Engineer: How does a nanobody grip a sheet where arginines and glutamates lie beside small nonpolar side chains? That is the problem posed by a cohesin domain-containing protein from a Saprospiraceae bacterium.

The target sequence is: MRGFLFFLCLSGLLLACQNSAPASEQGAETGVTTANQPPQNPNQELRIVLGDQTVQNGQQVCVEVEVHQFQQIMSMQYTLHWDPAVLRFDEVKGMNLKDLSANNFGTNAADQGRLTFSWFDQALKSISLPDGSKIYQVCFTAVGQSGSQSPLYIDGNPVVIEISNAAGEVIGFAARRARVSIP

The starting nanobody is: DVQLVESGGGLVQPGGSLRLSCAYSGSNLNIVFVDWYRQAPGKERELVAGIMDGGPGYADSTNYADSVKGRFTISRDSAKNTVYLQMNSLKPEDTAVYYCNANDFSGRRSKYYWGQGTQVTVSS

This is the structural model for those sequences.
Amino acid sequence: MRGFLFFLCLSGLLLACQNSAPASEQGAETGVTTANQPPQNPNQELRIVLGDQTVQNGQQVCVEVEVHQFQQIMSMQYTLHWDPAVLRFDEVKGMNLKDLSANNFGTNAADQGRLTFSWFDQALKSISLPDGSKIYQVCFTAVGQSGSQSPLYIDGNPVVIEISNAAGEVIGFAARRARVSIP
Amino acid sequence: DVQLVESGGGLVQPGGSLRLSCAYSGSNLNIVFVDWYRQAPGKERELVAGIMDGGPGYADSTNYADSVKGRFTISRDSAKNTVYLQMNSLKPEDTAVYYCNANDFSGRRSKYYWGQGTQVTVSS
Repeated sequence: MRGFLFFLCLSGLLLACQNSAPASEQGAETGVTTANQPPQNPNQELRIVLGDQTVQNGQQVCVEVEVHQFQQIMSMQYTLHWDPAVLRFDEVKGMNLKDLSANNFGTNAADQGRLTFSWFDQALKSISLPDGSKIYQVCFTAVGQSGSQSPLYIDGNPVVIEISNAAGEVIGFAARRARVSIP
Repeated sequence: DVQLVESGGGLVQPGGSLRLSCAYSGSNLNIVFVDWYRQAPGKERELVAGIMDGGPGYADSTNYADSVKGRFTISRDSAKNTVYLQMNSLKPEDTAVYYCNANDFSGRRSKYYWGQGTQVTVSS
């Protein structure tokens, strides 16, 4: 199970990890998760819908993480992002997935607009959920001025996107980002 | 409520092309993704291609079954409320009823809608 250790550069060669210098080698480089490799099972794709929200300055808003085609999922990891000048992270709540708790989220860079996520089914049986299931919410206080907006979106930086199924296959992933607006 | 209507099916020779359309209509639409499925006689319905809205300011995401990659292209024209499946280099194995399936995320609730299907027959 490849759930929780992706980041650590456990070898202690941080300089070698930084050699992917980061970014500038990306086009043809293999020093990072290979972006040029298709999923092992391209006929399966986990989908996440993040819905647009409106919130008054100073008030709290929560965005539900709604899943589709959540079939025989063994593990998930990714990174959530927002604009910290507009939204201040408060908490994750509404966890509704087996073995999911606040401990599955890394909040160290929340003041920089990043929330890391990693989860796996500890029983190693996989989980299936009905389409439209809401597995958690991410809650923020609106700190931006009237007229400002922030996205809420998923990417692989720093925790790369990886979703696996019961067959041990890495599957496809797609997500709709939200727009959170302060009127 | 959303209504979906497929069109563009027909009889075509191997190596030919067809373009399927999935037109959707209704009030307060927020179609987040549309998939094309197909079902050949005596077989299970299978995913062919999908397209998903990336959100405000971002490109759509597409995916394809291995059996159709490089031959089929899914696209969306939001101004016409229509998703297209361009099918090139058609093979007898592509013979099936093709269905579109759409997710409408209005009011923060997802609902799924199916069209009635359109027949594609690839035969010499």

Analyst: All structures and binding effects here are computed predictions, not measurements. Numbering is sequential along each chain, and mutations are always in the binder.

Engineer: The first trial makes Y58R in CDR2 and S110I in CDR3. Y58 rests on target R177, and S110 hydrogen-bonds to target E66 and H68. Would this variant beat the start?

Analyst: Probably not; it is predicted to fall far short, with no reliable pose. Repulsion from target R177 or lost hydrogen bonds could be responsible.

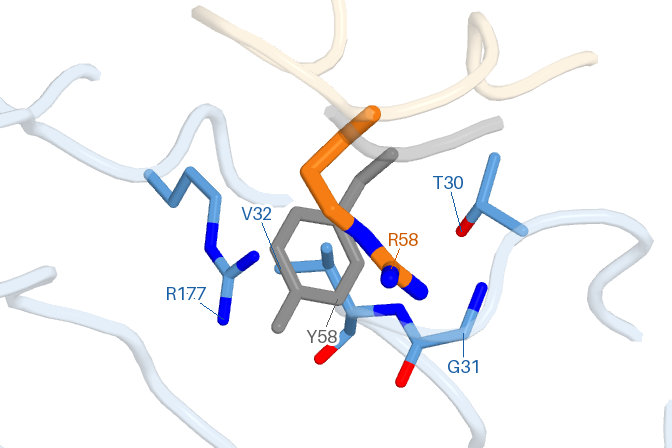
Y58R near target G31 and R177, with the old side chain gray, the new one orange and target residues blue. Each close-up shows one of several predicted models, with close polar atoms joined by dashes; a bond that most other predictions lack is treated as absent in the text.

Engineer: D35 in CDR1 forms a salt bridge with target R47, while M52 in CDR2 lies against target R47 and A174 through R176. With D35E and M52E, would binding suffer?

Analyst: Yes, predicted binding suffers badly, and the binder's placement becomes uncertain. A longer acid may misalign the bridge, or the target's alanines may disfavor a charge.

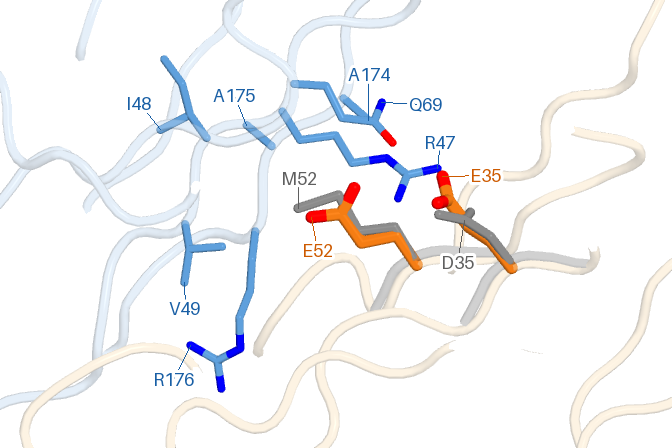
D35E and M52E overlaid on the earlier pose, near target R47, A174, A175 and R176.

Engineer: In CDR1, V32 touches target R176, and F33 target R47 and H68. In CDR3, N103 grazes target H68, and F105 covers target V49, G51 and E66. Do V32D, F33N, N103Q and F105Y strengthen binding?

Analyst: No, modelled binding gets much weaker, and no clear pose emerges. Making several nonpolar contacts more polar probably costs packing.

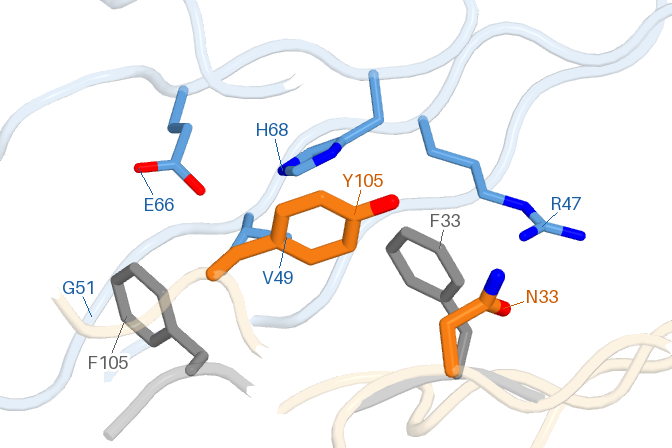
F33N and F105Y overlaid on the earlier pose, near target R47, V49, E66 and H68.

Engineer: Take G54E, P56V, Y58G and Y112T. In CDR2, G54 shares a backbone hydrogen bond with target R177, which Y58 also touches, and P56 meets target R179. Y112 in CDR3 hydrogen-bonds to target H68 and touches D131. Would these beat the running best?

Analyst: Probably not; they are predicted to be about even, so the start stays. In a different pose, E54 keeps the backbone bond and salt-bridges target R47 and R176. V56 meets target I161 and F173 and bonds to A175's backbone. These gains may offset G58 and T112 losing contact.

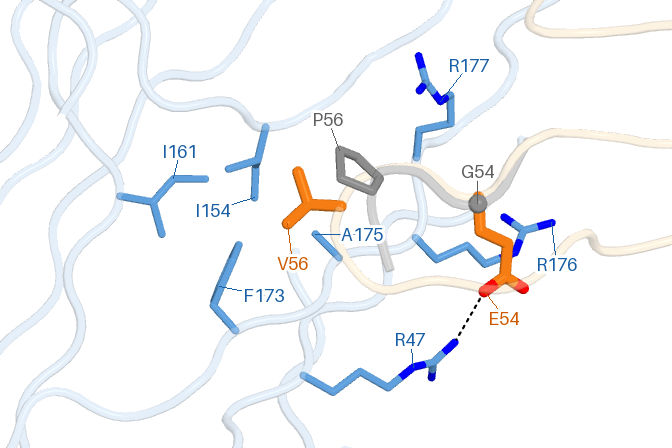
G54E and P56V in the new pose, near target R47, I161, F173 and R176.

Engineer: D35 pairs with target R47, and Y58 leans on target R177. Would binding suffer with D35A and Y58R?

Analyst: Yes, severely, by prediction, and no pose is dependable. Removing an acid and adding a base plausibly clashes with this arginine-rich surface.

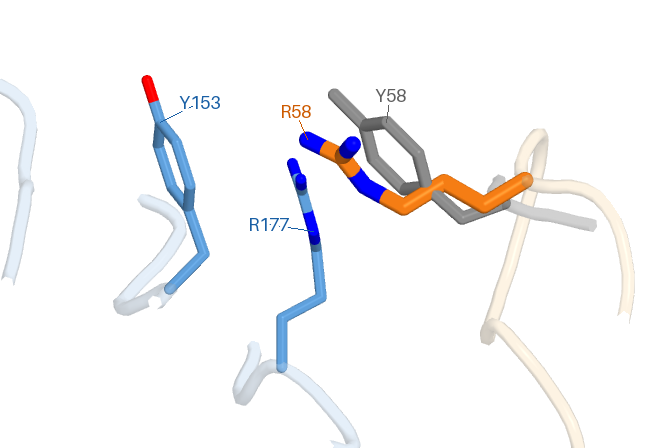
Y58R overlaid on the earlier pose, near target Y153 and R177.

Engineer: In CDR2, D53 salt-bridges target R176, and G55 skims target R176 and R177. Do D53W and G55Y tighten the hold?

Analyst: No, computed binding is far weaker, with no settled placement. The acid is gone, and two large rings may crowd the turn around binder G54.

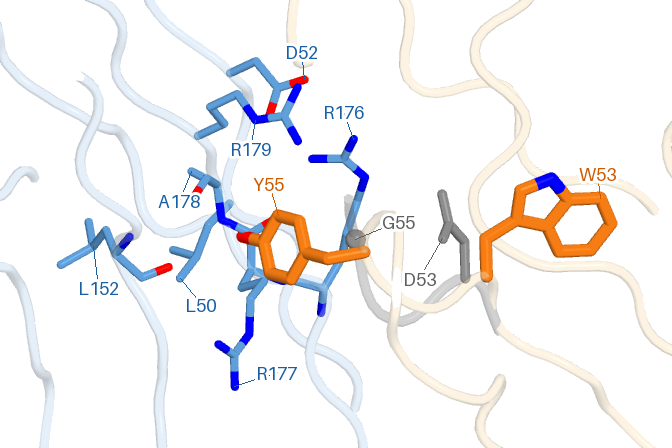
D53W and G55Y overlaid on the earlier pose, near target R176 through R179.

Engineer: N30 in CDR1 has no stable target contact, and R108 in CDR3 just reaches target K134. Would a variant with N30D and R108D outdo the running best?

Analyst: Most likely, yes; predicted binding improves, and both mutations carry forward. D30 gains a salt bridge with target R176, while D108 makes no lasting contact. The bridge may explain it, though removing a positive charge near target K134 could also help.

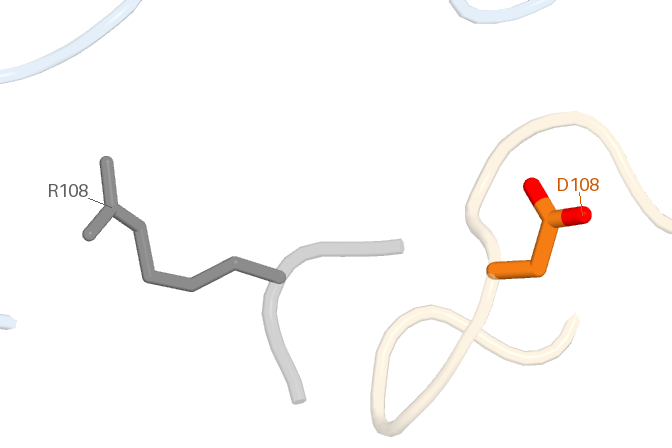
R108D in the new pose, with no target residue close enough to draw.

Engineer: P56 sits against target R179, and Y112 against target H68 and D131, hydrogen-bonding to the histidine. Would P56W and Y112I hurt binding?

Analyst: Yes, binding is expected to suffer. The binder docks differently, with W56 on target P38 and Q40 and I112 out of steady contact. Tryptophan may be too bulky for the original spot.

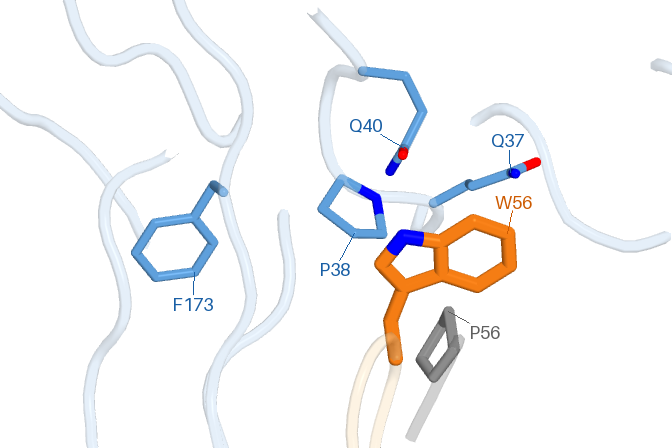
P56W in the new pose, near target P38 and Q40.

Engineer: In CDR3, R109 holds nothing on the target, and S110 now only brushes target G132. Do R109I and S110K strengthen binding?

Analyst: No, predicted binding gets far weaker. I109 stays unengaged, K110 grazes target E66, and binder F105 gains contact with target H68. These contacts don't explain so large a loss.

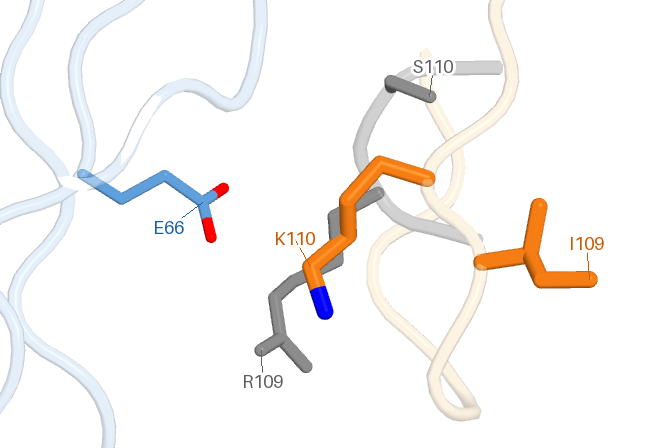
R109I and S110K in the new pose, with target E66.

Engineer: Consider V32Y, M52L, P56E and R109N. V32 touches target R176, M52 target R47 and A174 through R176, and P56 target R179; R109 is free. Would this variant beat the running best?

Analyst: Probably not; it is modelled to fall short. The pose shifts: Y32 adds target V49, E56 salt-bridges target R179, binder Y58 hydrogen-bonds to target R177, and N109 stays free. But L52 keeps only the alanines, and binder D30 loses its bridge, losses that may outweigh the gains.

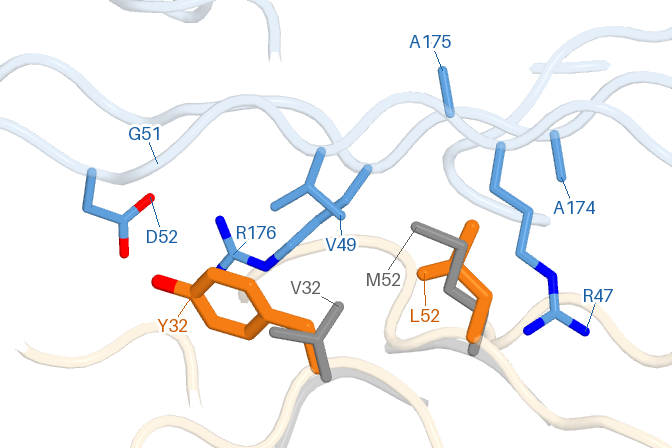
V32Y and M52L near target R47, V49, A174, A175 and R176.

Engineer: D30 pairs with target R176, and G55 lightly touches target R176 and R177. If D30L and G55D were made, would binding suffer?

Analyst: Yes, the predicted loss is large, leaving no trustworthy pose. Leucine cannot keep the bridge, and position 55 may need glycine's small size or flexibility.

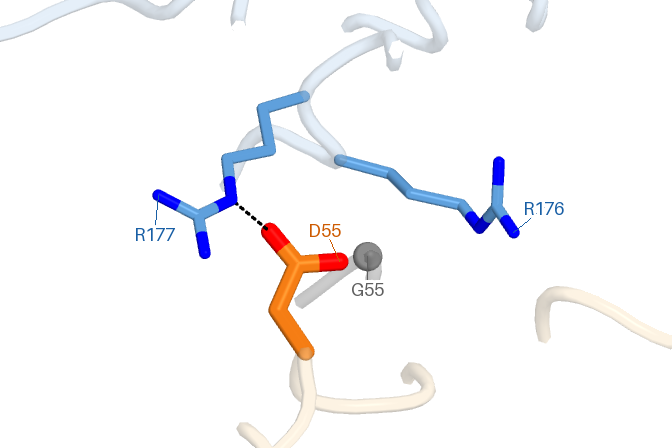
G55D near target R176 and R177.

Engineer: F33 lies on target R47 and H68, D53 now grazes target A175 and R176, Y58 meets target R177, and F105 meets target V49 and E66. Do F33L, D53Y, Y58Q and F105S improve the grip?

Analyst: No, computed binding weakens greatly, and the placement is unresolved. Losing three contacting rings at once probably strips away too much packing.

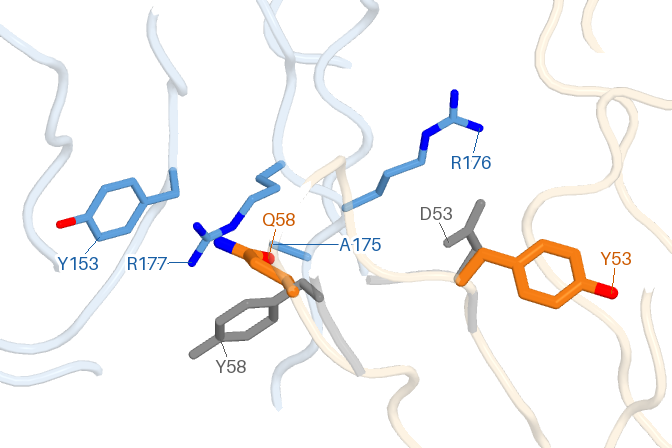
D53Y and Y58Q overlaid on the earlier pose, near target A175, R176 and R177.

Engineer: Y58W and Y112F replace the tyrosine on target R177 and the one on target H68 and D131. Would that beat the running best?

Analyst: Probably not; it is expected to bind less well. Both rings keep their partners, but F112 lacks the hydrogen bond to target H68. That loss or W58's bulk could be the cause.

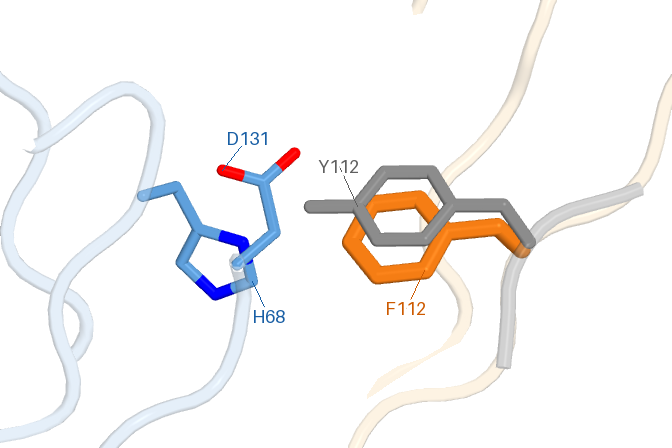
Y112F near target H68 and D131.

Engineer: F33 covers target R47 and H68, and F105 target V49 and E66. Would binding suffer with F33E and F105H?

Analyst: Yes, predicted binding drops sharply, with no convincing pose. Glutamate could attract target R47, but may be a poor substitute for a flat packing surface.

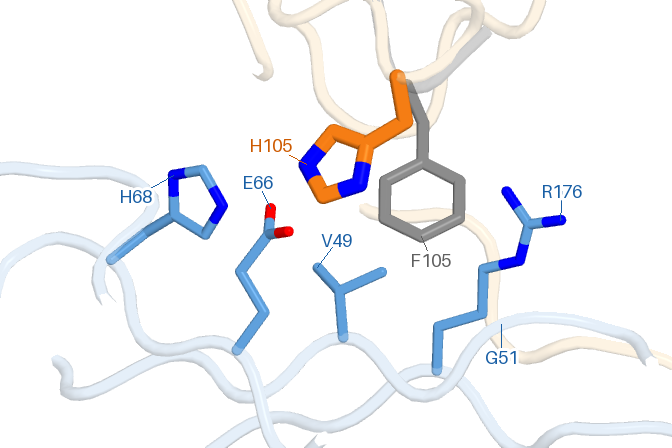
F105H overlaid on the earlier pose, near target V49, E66 and H68.

Engineer: P56 rests on target R179, and F105 on target V49 and E66. Do P56L and F105R strengthen the hold?

Analyst: Yes, predicted binding is far stronger, and both join the running best. L56 spreads across target P151 and R177 through R179. R105 keeps both contacts and salt-bridges target E66, while binder G54 gains another hydrogen bond to target R177. Leucine probably fills space better, and arginine offers a nonpolar stem with a charged tip, but their shares can't be separated.

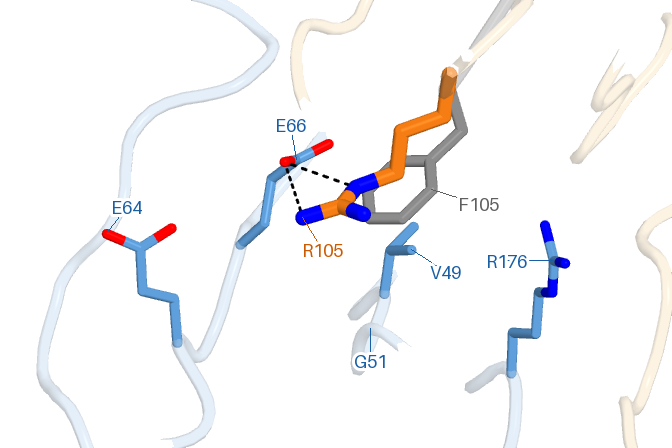
F105R near target V49, E64, E66 and R176.

Engineer: In CDR3, N103 just reaches target H68, while D104, S106 and K111 have no steady target partner. Would N103L, D104N, S106R and K111E beat the running best?

Analyst: Most likely, yes; modelled binding improves, and all four are kept. Only L103 makes steady contact, against target H68. The pose shifts, bringing binder framework Y37 onto target P38 and P39, with a hydrogen bond to target Q44. Binder D66 loses its bond to target N43, and R105 keeps its bridge to target E66 but loses the packing there. The gain may come from leucine, the framework contacts or both.

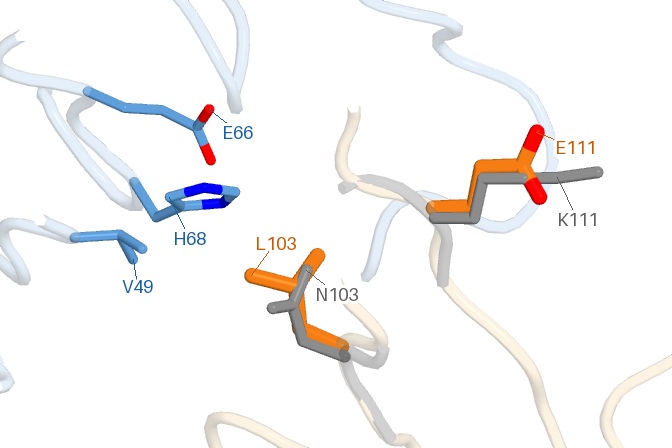
N103L and K111E in the new pose, with target V49, E66 and H68.

Engineer: Which design is best overall?

Analyst: The one carrying N30D, P56L, N103L, D104N, F105R, S106R, R108D and K111E. It has a confidently modelled interface and is predicted to bind far better than the start.

Its sequence is: DVQLVESGGGLVQPGGSLRLSCAYSGSNLDIVFVDWYRQAPGKERELVAGIMDGGLGYADSTNYADSVKGRFTISRDSAKNTVYLQMNSLKPEDTAVYYCNALNRRGDRSEYYWGQGTQVTVSS

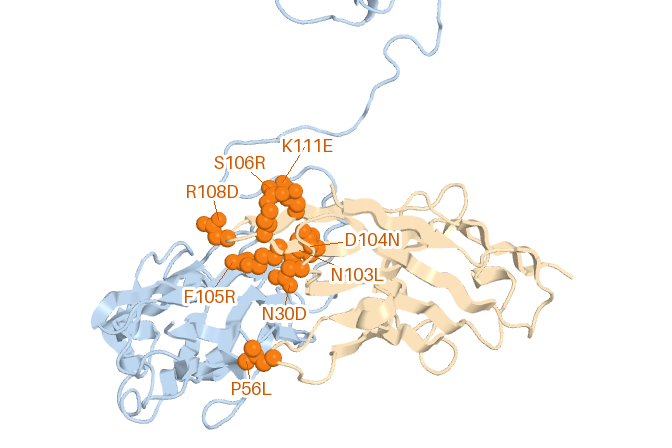
The whole final complex, with the target pale blue, the binder pale orange and side chains differing from the start as orange spheres.

Engineer: So what does this target want from a binder?

Analyst: The predictions favor matched charges surrounded by packing: binder D30 and D53 at target R176, binder D35 at target R47, and binder R105 at target E66. They favor nonpolar side chains at binder V32, M52, L56 and L103, and rings at F33, Y58 and Y112, the last with its hydroxyl. Binder G54 supplies backbone bonds to target R177, while framework Y37 and W114 cover target P38 and P39.

They disfavor polar replacements for binder F33 or M52, arginine at 58, larger residues at 55 or 110, and removing the acids that face target arginines. Every trial combines mutations, so these preferences remain inferences, and a new salt bridge need not help when other contacts are lost.